The starting design is a 93-residue minibinder that sits on the universal stress protein NhaX of Dialister micraerophilus, pairing one strand with a target strand and resting two helices nearby. All structures and changes in binding here are computed, not measured.

Target: MIMEGGIQMLNYKNILVPYDGSDHARKALEHAIDLAQCSKECKMYIATIFSKAKALKHSEEKSVEELRQIAKDELEKAAAKVPETVKKETIFLEGEPRPELLMLAEEHNCDLIVMGSRGLGPIEGILMGSVSSYLVSHSKAQVYIIK

Starting binder: SLLSFLFGGGGIPVEIPPIDDDDGDLLEEHLDKFFQIFDDHPESSAEYSILLQKDPKTGQPNVPIAFDIDEDSEEDYKVVAKVKELAAKLREQ

Predicted starting complex, target first:
């Protein structure tokens, strides 16, 4: 058994990481990287689901196109944090988080979804209870939530 | 962390019974309450993790919660106590 000075091999094959650039998503990404490094054969999918409706609600000074580009840039920054030893793919979609993330989890045979307890929102971020409960109820994936 | 949870690290386990509500509104409400407890205590250094998974017999989600706490931190113990208190209330429903 390999402990703290070594790597114990996990059996997660495909990890989905919903990513919106929030501090909670950044913490979730860090945990997912650790899990992928402890897994024998694992690919990470870092996914941003961009919502025009939410962008319009938060677009006081910026156009939807500017907000979309900011979200794309944040996704690329997230990908750059992933070590070269970990297979990864970035995914940028426009839509609603629940159906789009479920589709991605099914399409890529994800067995783990790693996400934060909150996402981006107008004041202190939106609690992700709705998204996480939807994903565990409708997919085969386990859902790991980090503070 | 999930690694601590999976490998028997120093976490304090709390388990919520499976939710027997097919529409899922109770699970969502419970998760949001747990998330809020975590966010209401930014002074705590406790690591919190929740691993949602389906019970293979019932198809309903389990909500095991693991804590990694600083044994010298009063703030960490307060957060664990609040989570245990909420879990106990949910068992009575």
């Amino acid at each position: 058994m390999i402990m703290e000075g070594g790597i114990q091999m996990l059996n997660y094959k495909n990890i989905l990481v919903p990513y919106d650039g929030s501090d909670h998503a950044r913490k979730a990404l860090e945990h997912a990287i650790d899990l992928a490094q402890c897994s024998k054969e694992c690919k990470m999918y870092i996914a941003t689901i961009f919502s025009k409706a939410k962008a319009l609600k938060h677009s006081e000074e910026k156009s939807v196109e500017e907000l979309r580009q900011i979200a794309k840039d944040e996704l690329e920054k997230a990908a750059a944090k992933v070590p070269e030893t970990v297979k990864k793919e970035t995914i940028f979609l426009e839509g609603e988080p629940r159906p789009e993330l479920l589709m991605l989890a099914e399409e890529h045979n994800c067995d783990l979804i790693v996400m934060g307890s909150r996402g981006l929102g107008p004041i202190e971020g939106i609690l992700m209870g709705s998204v996480s409960s939807y994903l565990v109820s409708h997919s085969k994936a386990q859902v790991y939530i980090i503070k | 962390s999930l690694l601590s949870f999976l490998f028997g690290g120093g976490g304090i386990p709390v388990e919520i019974p499976p939710i027997d509500d097919d529409d899922g509104d109770l699970l969502e409400e419970h998760l949001d309450k747990f998330f809020q407890i975590f966010d209401d205590h930014p002074e705590s250094s406790a690591e919190y993790s929740i691993l949602l998974q389906k019970d293979p017999k019932t198809g309903q989600p389990n909500v095991p919660i693991a804590f990694d706490i600083d044994e010298d931190s009063e703030e960490d113990y307060k957060v664990v106590a609040k989570v245990k208190e909420l879990a106990a209330k949910l068992r009575e429903q």

The binder's first strand makes backbone hydrogen bonds to target V143, I145 and K147. Its first helix covers target L10, L35, C38 and Y144, while its second lies along target L127 to S133 and reaches R118. Each design mutates the template, the best binder so far.

Will D32N let the binder engage the target more strongly?

Result: No, about as strongly, by prediction. In the second helix, aspartate and asparagine both lie against target L127 and hydrogen-bond to the backbone of G129, so that bond appears not to need a charge. The template keeps D32.

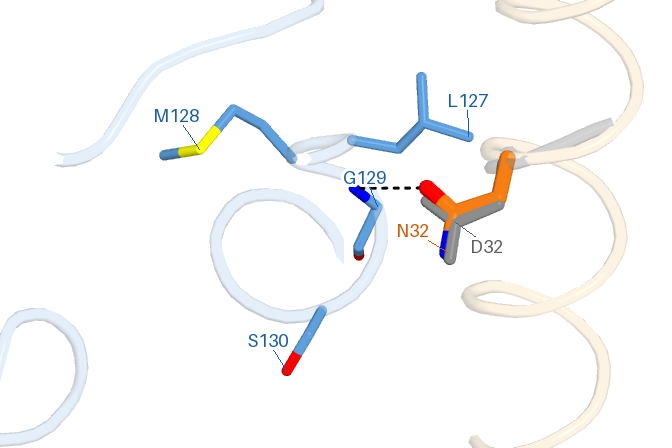
D32N beside target L127, M128, G129 and S130, with the old side chain gray, the new one orange and the target's residues blue. Here and below, any dashes link polar atoms that lie close in one sampled model; the text goes by what most predictions agree on, which may be fewer bonds.

Is predicted binding preserved in the L26R variant?

Result: Yes, essentially preserved. Neither leucine nor arginine at this second-helix position touches the target consistently. Binder L2 and A46 lose backbone hydrogen bonds to the target at no evident cost, and L26 stays.

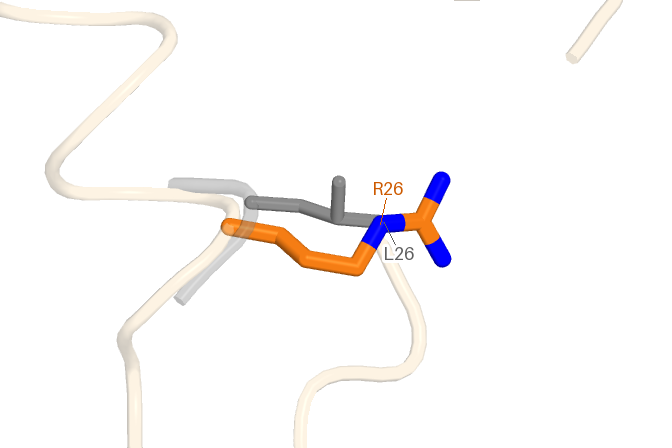
L26R, with no target residue close enough to draw.

Is D68K bad news for binding?

Result: No, the prediction is good news, and K68 enters the template. This third-strand position has no lasting target contact with either charge. Elsewhere, binder L6 and S49 gain contacts with target Y144, and Q53 packs against target Q142, while L2, L3 and F7 each give up a contact. Any effect is presumably indirect.

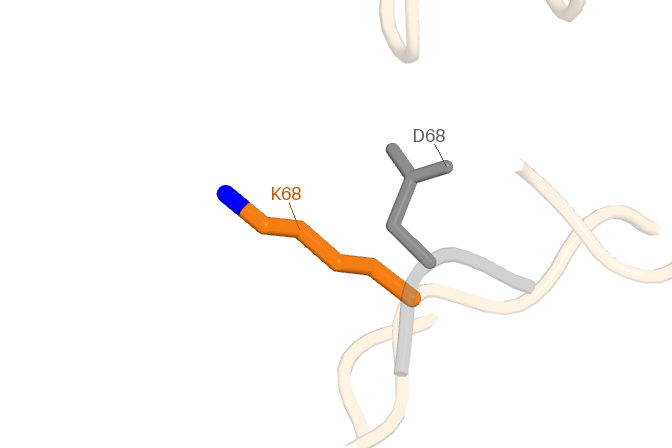
D68K, with no target residue in drawing range.

Is binding lost with D32N, now that K68 is present?

Result: No, it is predicted to be preserved. The amide again matches the carboxylate's contacts with target L127 and G129, and the template is unchanged.

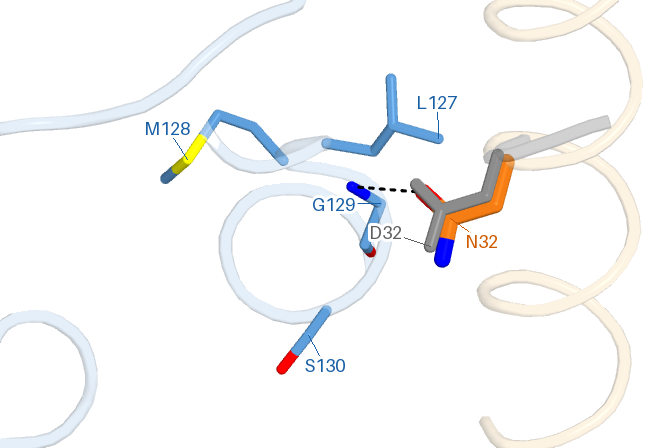
D32N next to target L127 through S130.

Where does the H30F variant land relative to the template?

Result: Above it in predicted binding, so F30 is carried forward. Neither ring holds a contact with the target from this second-helix position, and binder Q36 loses its hydrogen bond to target R118. Phenylalanine might steady the binder's own fold, but the contacts do not explain the gain.

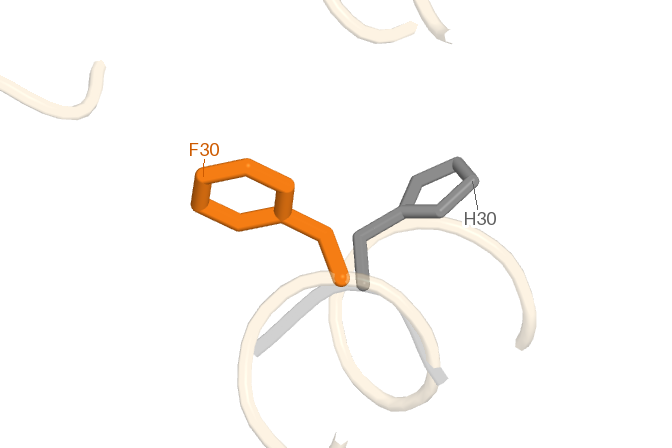
H30F, with no target residue near enough to show.

Will F5W let the binder engage the target more strongly?

Result: No, modelled binding is about the same. In the current template, F5 of the first helix rests on target M9, L10, L35 and C38. Tryptophan covers much the same hydrophobic patch, exchanging M9 for M3, and is not adopted.

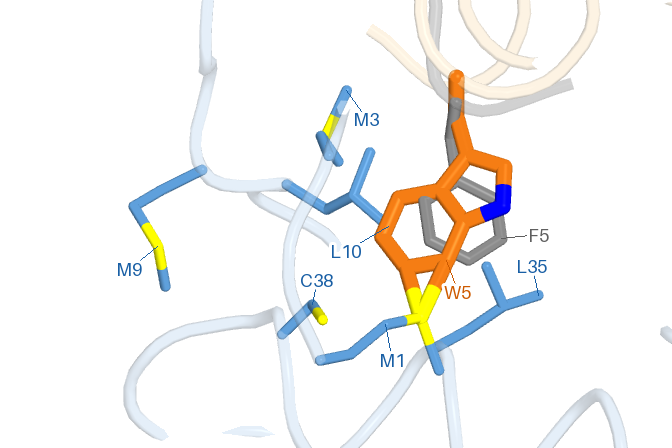
F5W among target M1, M3, M9, L10, L35 and C38.

Is predicted binding preserved in the L27Y variant?

Result: No, it is reduced. Leucine in the second helix fits against target S133, whereas tyrosine only grazes it. The long, rigid ring probably suits this spot on the target helix less well, and L27 remains.

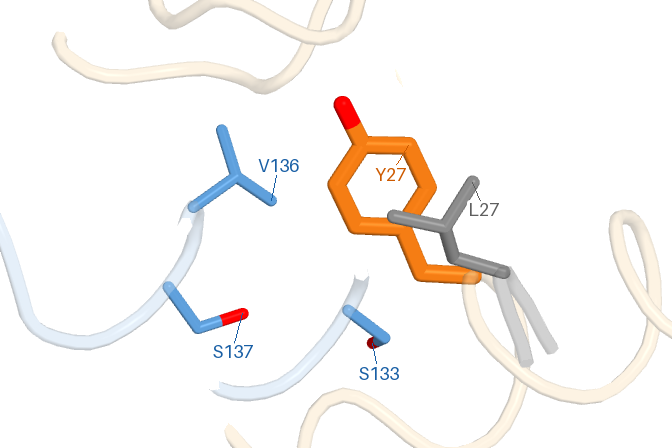
L27Y near target S133, V136 and S137.

Is L52M bad news for binding?

Result: No, the prediction is neither good nor bad. From the pairing strand, leucine nestles among target S132, V136, V143 and I145. Methionine misses I145 but keeps the rest, along with the backbone bond to V143, so another hydrophobic side chain of similar size seems acceptable. The template keeps leucine.

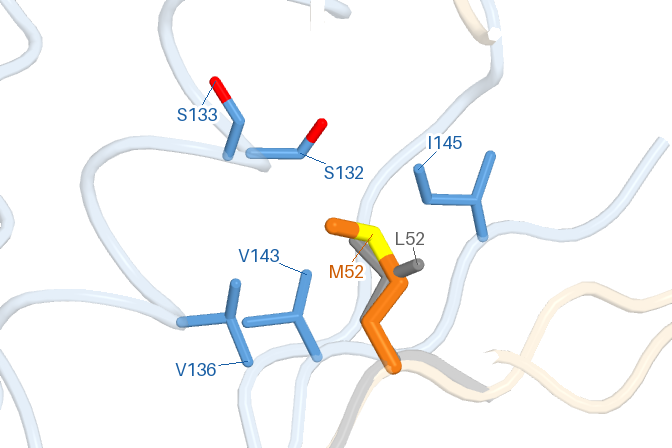
L52M with target S132, S133, V136, V143 and I145.

Is binding lost with D32N on the template carrying K68 and F30?

Result: No, predicted binding rises, and N32 is adopted. Its own contacts with target L127 and G129 are still those of aspartate. Elsewhere, binder F35 gains packing on target M128, E47 forms a salt bridge with target K27, and Y48 loses a hydrogen bond to target S117. Since this mutation was neutral twice before, the benefit may depend on F30 or reflect variation between predictions.

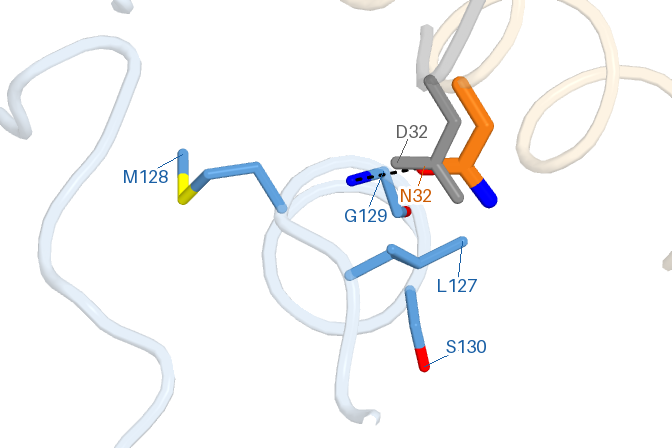
D32N alongside target L127, M128, G129 and S130.

Where does the P61F variant land relative to the template?

Result: Above it in predicted binding, and F61 is kept. Proline, in the second strand, no longer has a consistent target contact in this template, but phenylalanine reaches target V136 and S137. Covering that helix surface with a large nonpolar ring plausibly outweighs the contacts that binder F35, Q53 and K54 lose with target S117, Q142 and S137, respectively.

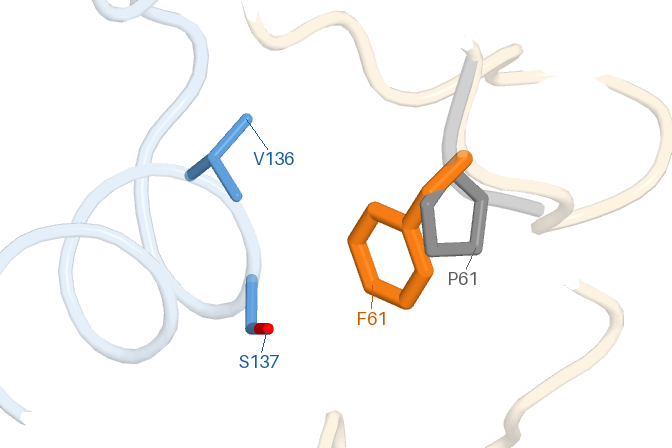
P61F beside target V136 and S137.

Will L6V let the binder engage the target more strongly?

Result: No, about as strongly in the model. Both side chains lean on target Y144 from the first helix, suggesting that the smaller hydrophobic group suffices. L6 stays.

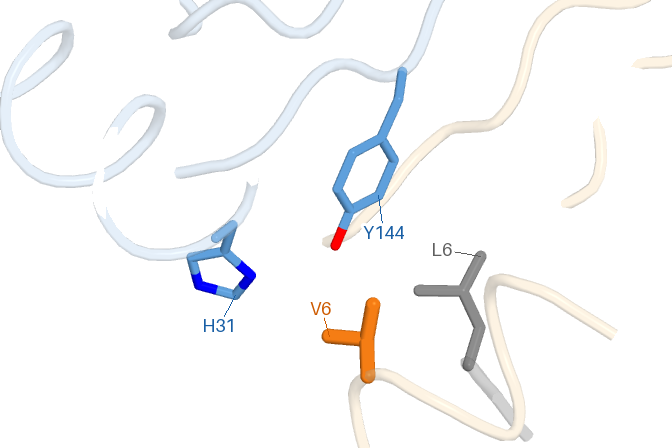
L6V near target H31 and Y144, with the old binder laid onto the new pose.

Is predicted binding preserved in the E47A variant?

Result: Yes, essentially preserved. Alanine, in the pairing strand, removes the salt bridge to target K27 and merely brushes target K147. The charge pair seems to contribute little, as is common near solvent. The template retains E47.

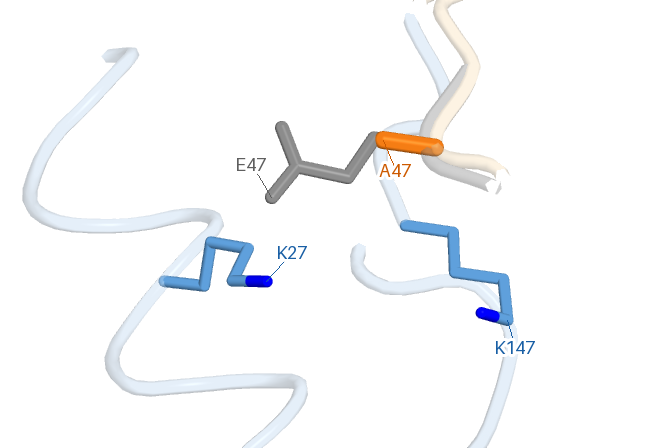
E47A with target K27 and K147.

Is L52K bad news for binding?

Result: Yes, predicted binding is far weaker, and the mutation is dropped. Lysine keeps the strand bond to target V143 and hydrogen-bonds to the backbone of target V136, S139 and A141, but abandons S132 and I145. Contacts also shift at binder L27, E28 and L31 in the second helix. Because methionine lost I145 harmlessly, the likelier problem is the cost of placing a charge in a largely hydrophobic pocket.

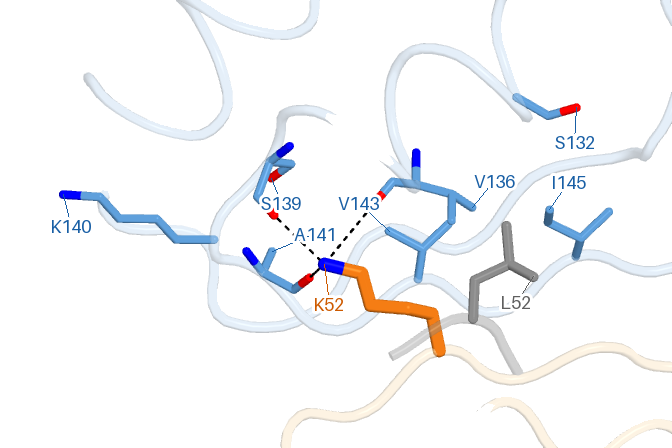
L52K among target S132, V136, S139, K140, A141, V143 and I145.

Is binding lost with I50V?

Result: No, it is predicted to be preserved. This strand residue binds target I145 backbone to backbone, which valine, also β-branched, does equally well. Binder L31 picks up a contact with target S133, but the template stays as it is.

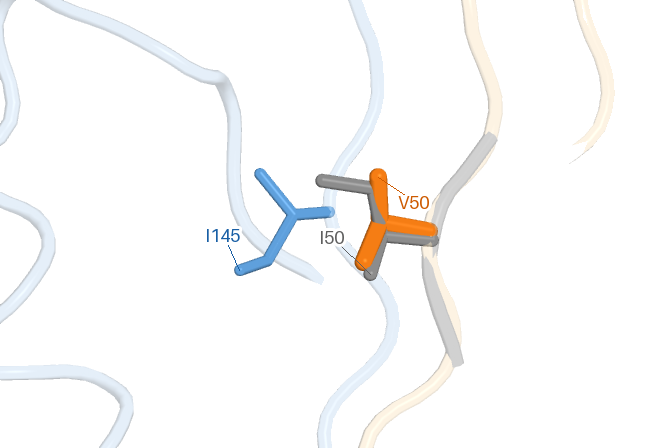
I50V next to target I145.

Where does the F5N variant land relative to the template?

Result: On par in predicted binding, and it is not adopted. Asparagine gives up the ring's packing on target L35 and C38, and binder L2 slips off target Y12. Although F5 looks well placed, its contacts appear dispensable.

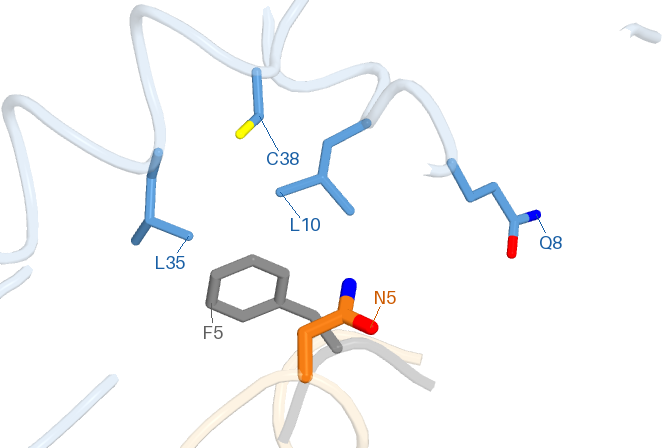
F5N near target Q8, L10, L35 and C38.

Will E47L let the binder engage the target more strongly?

Result: No, modelled binding is about level. Leucine trades the salt bridge to target K27 for packing against target K147. Together with alanine, it suggests that this position needs no particular charge or size. E47 stays.

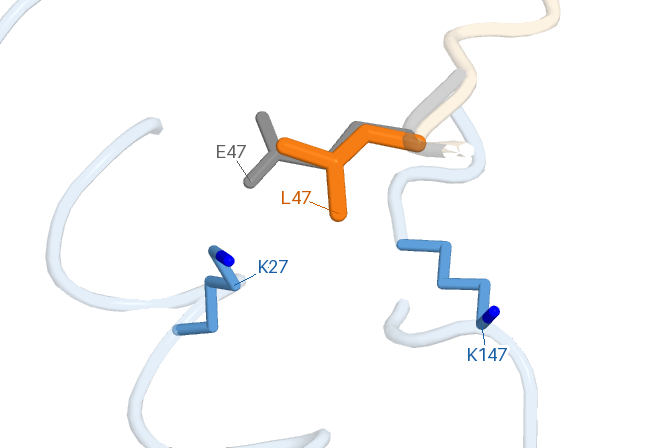
E47L with target K27 and K147.

Is predicted binding preserved in the L51Q variant?

Result: No, it is reduced, so leucine remains. Glutamine still touches target Y144 from the pairing strand and even adds a hydrogen bond to target Q142. That bond probably fails to repay the loss of a nonpolar partner for the tyrosine ring.

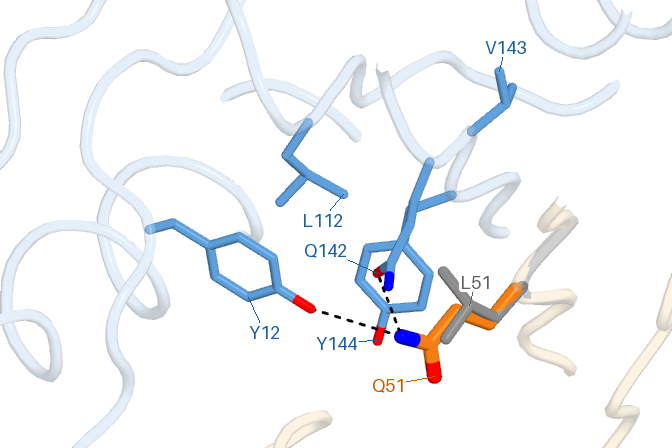
L51Q among target Y12, L112, Q142, V143 and Y144.

Is F5W bad news for binding, now that N32 and F61 are present?

Result: No, the prediction is neither good nor bad. Tryptophan keeps target L35, leaves C38 and reaches M1, M3 and Y144. The wider reach brings no evident benefit, and F5 is retained.

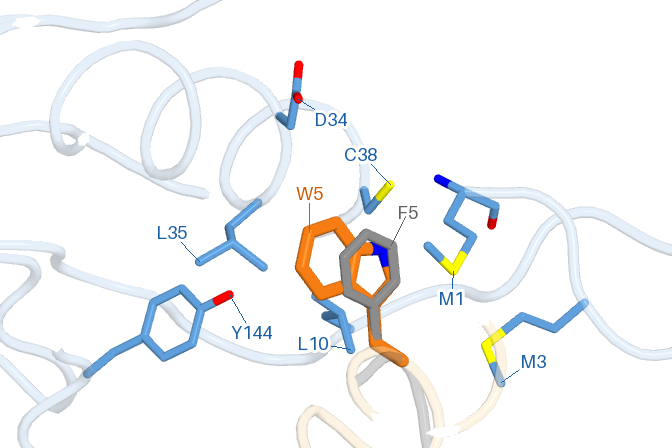
F5W among target M1, M3, L10, D34, L35, C38 and Y144.

The best design carries H30F/D32N/P61F/D68K. It has a confidently modelled interface and is predicted to bind far better than the start.

Final binder: SLLSFLFGGGGIPVEIPPIDDDDGDLLEEFLNKFFQIFDDHPESSAEYSILLQKDPKTGQFNVPIAFKIDEDSEEDYKVVAKVKELAAKLREQ

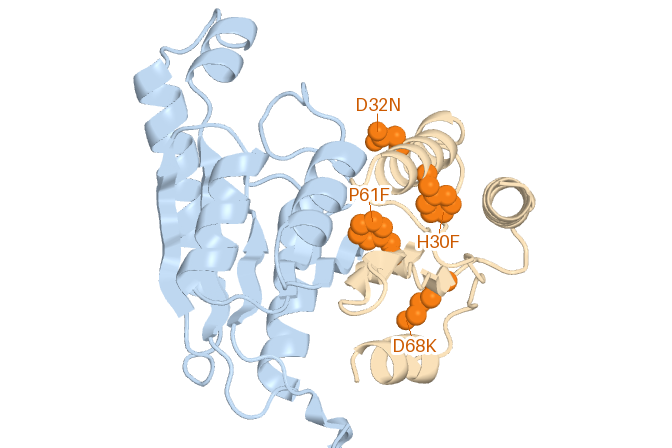
The final complex, with the target pale blue, the binder pale orange and side chains that differ from the start as orange spheres.

The predictions favor a binder that pairs its backbone with target V143, I145 and K147 and supports that strand with hydrophobic side chains: leucine at binder position 51 against target Y144, leucine or methionine at 52 by target V136 and V143, and phenylalanine at 61 over target V136 and S137. In the second helix they favor leucine at 27 against target S133, with asparagine or aspartate at 32 bonding to the backbone of target G129. Binder F35 on target M128, G129 and I145, and D39 paired with target R118, persist but are untested. Binder F30 and K68 are favored without steady target contact, while positions 5, 6, 47 and 50 tolerate the substitutions tried. The choices to avoid are tyrosine at 27, glutamine at 51 and especially lysine at 52; at those last two positions, new hydrogen bonds are not predicted to make up for lost hydrophobic character.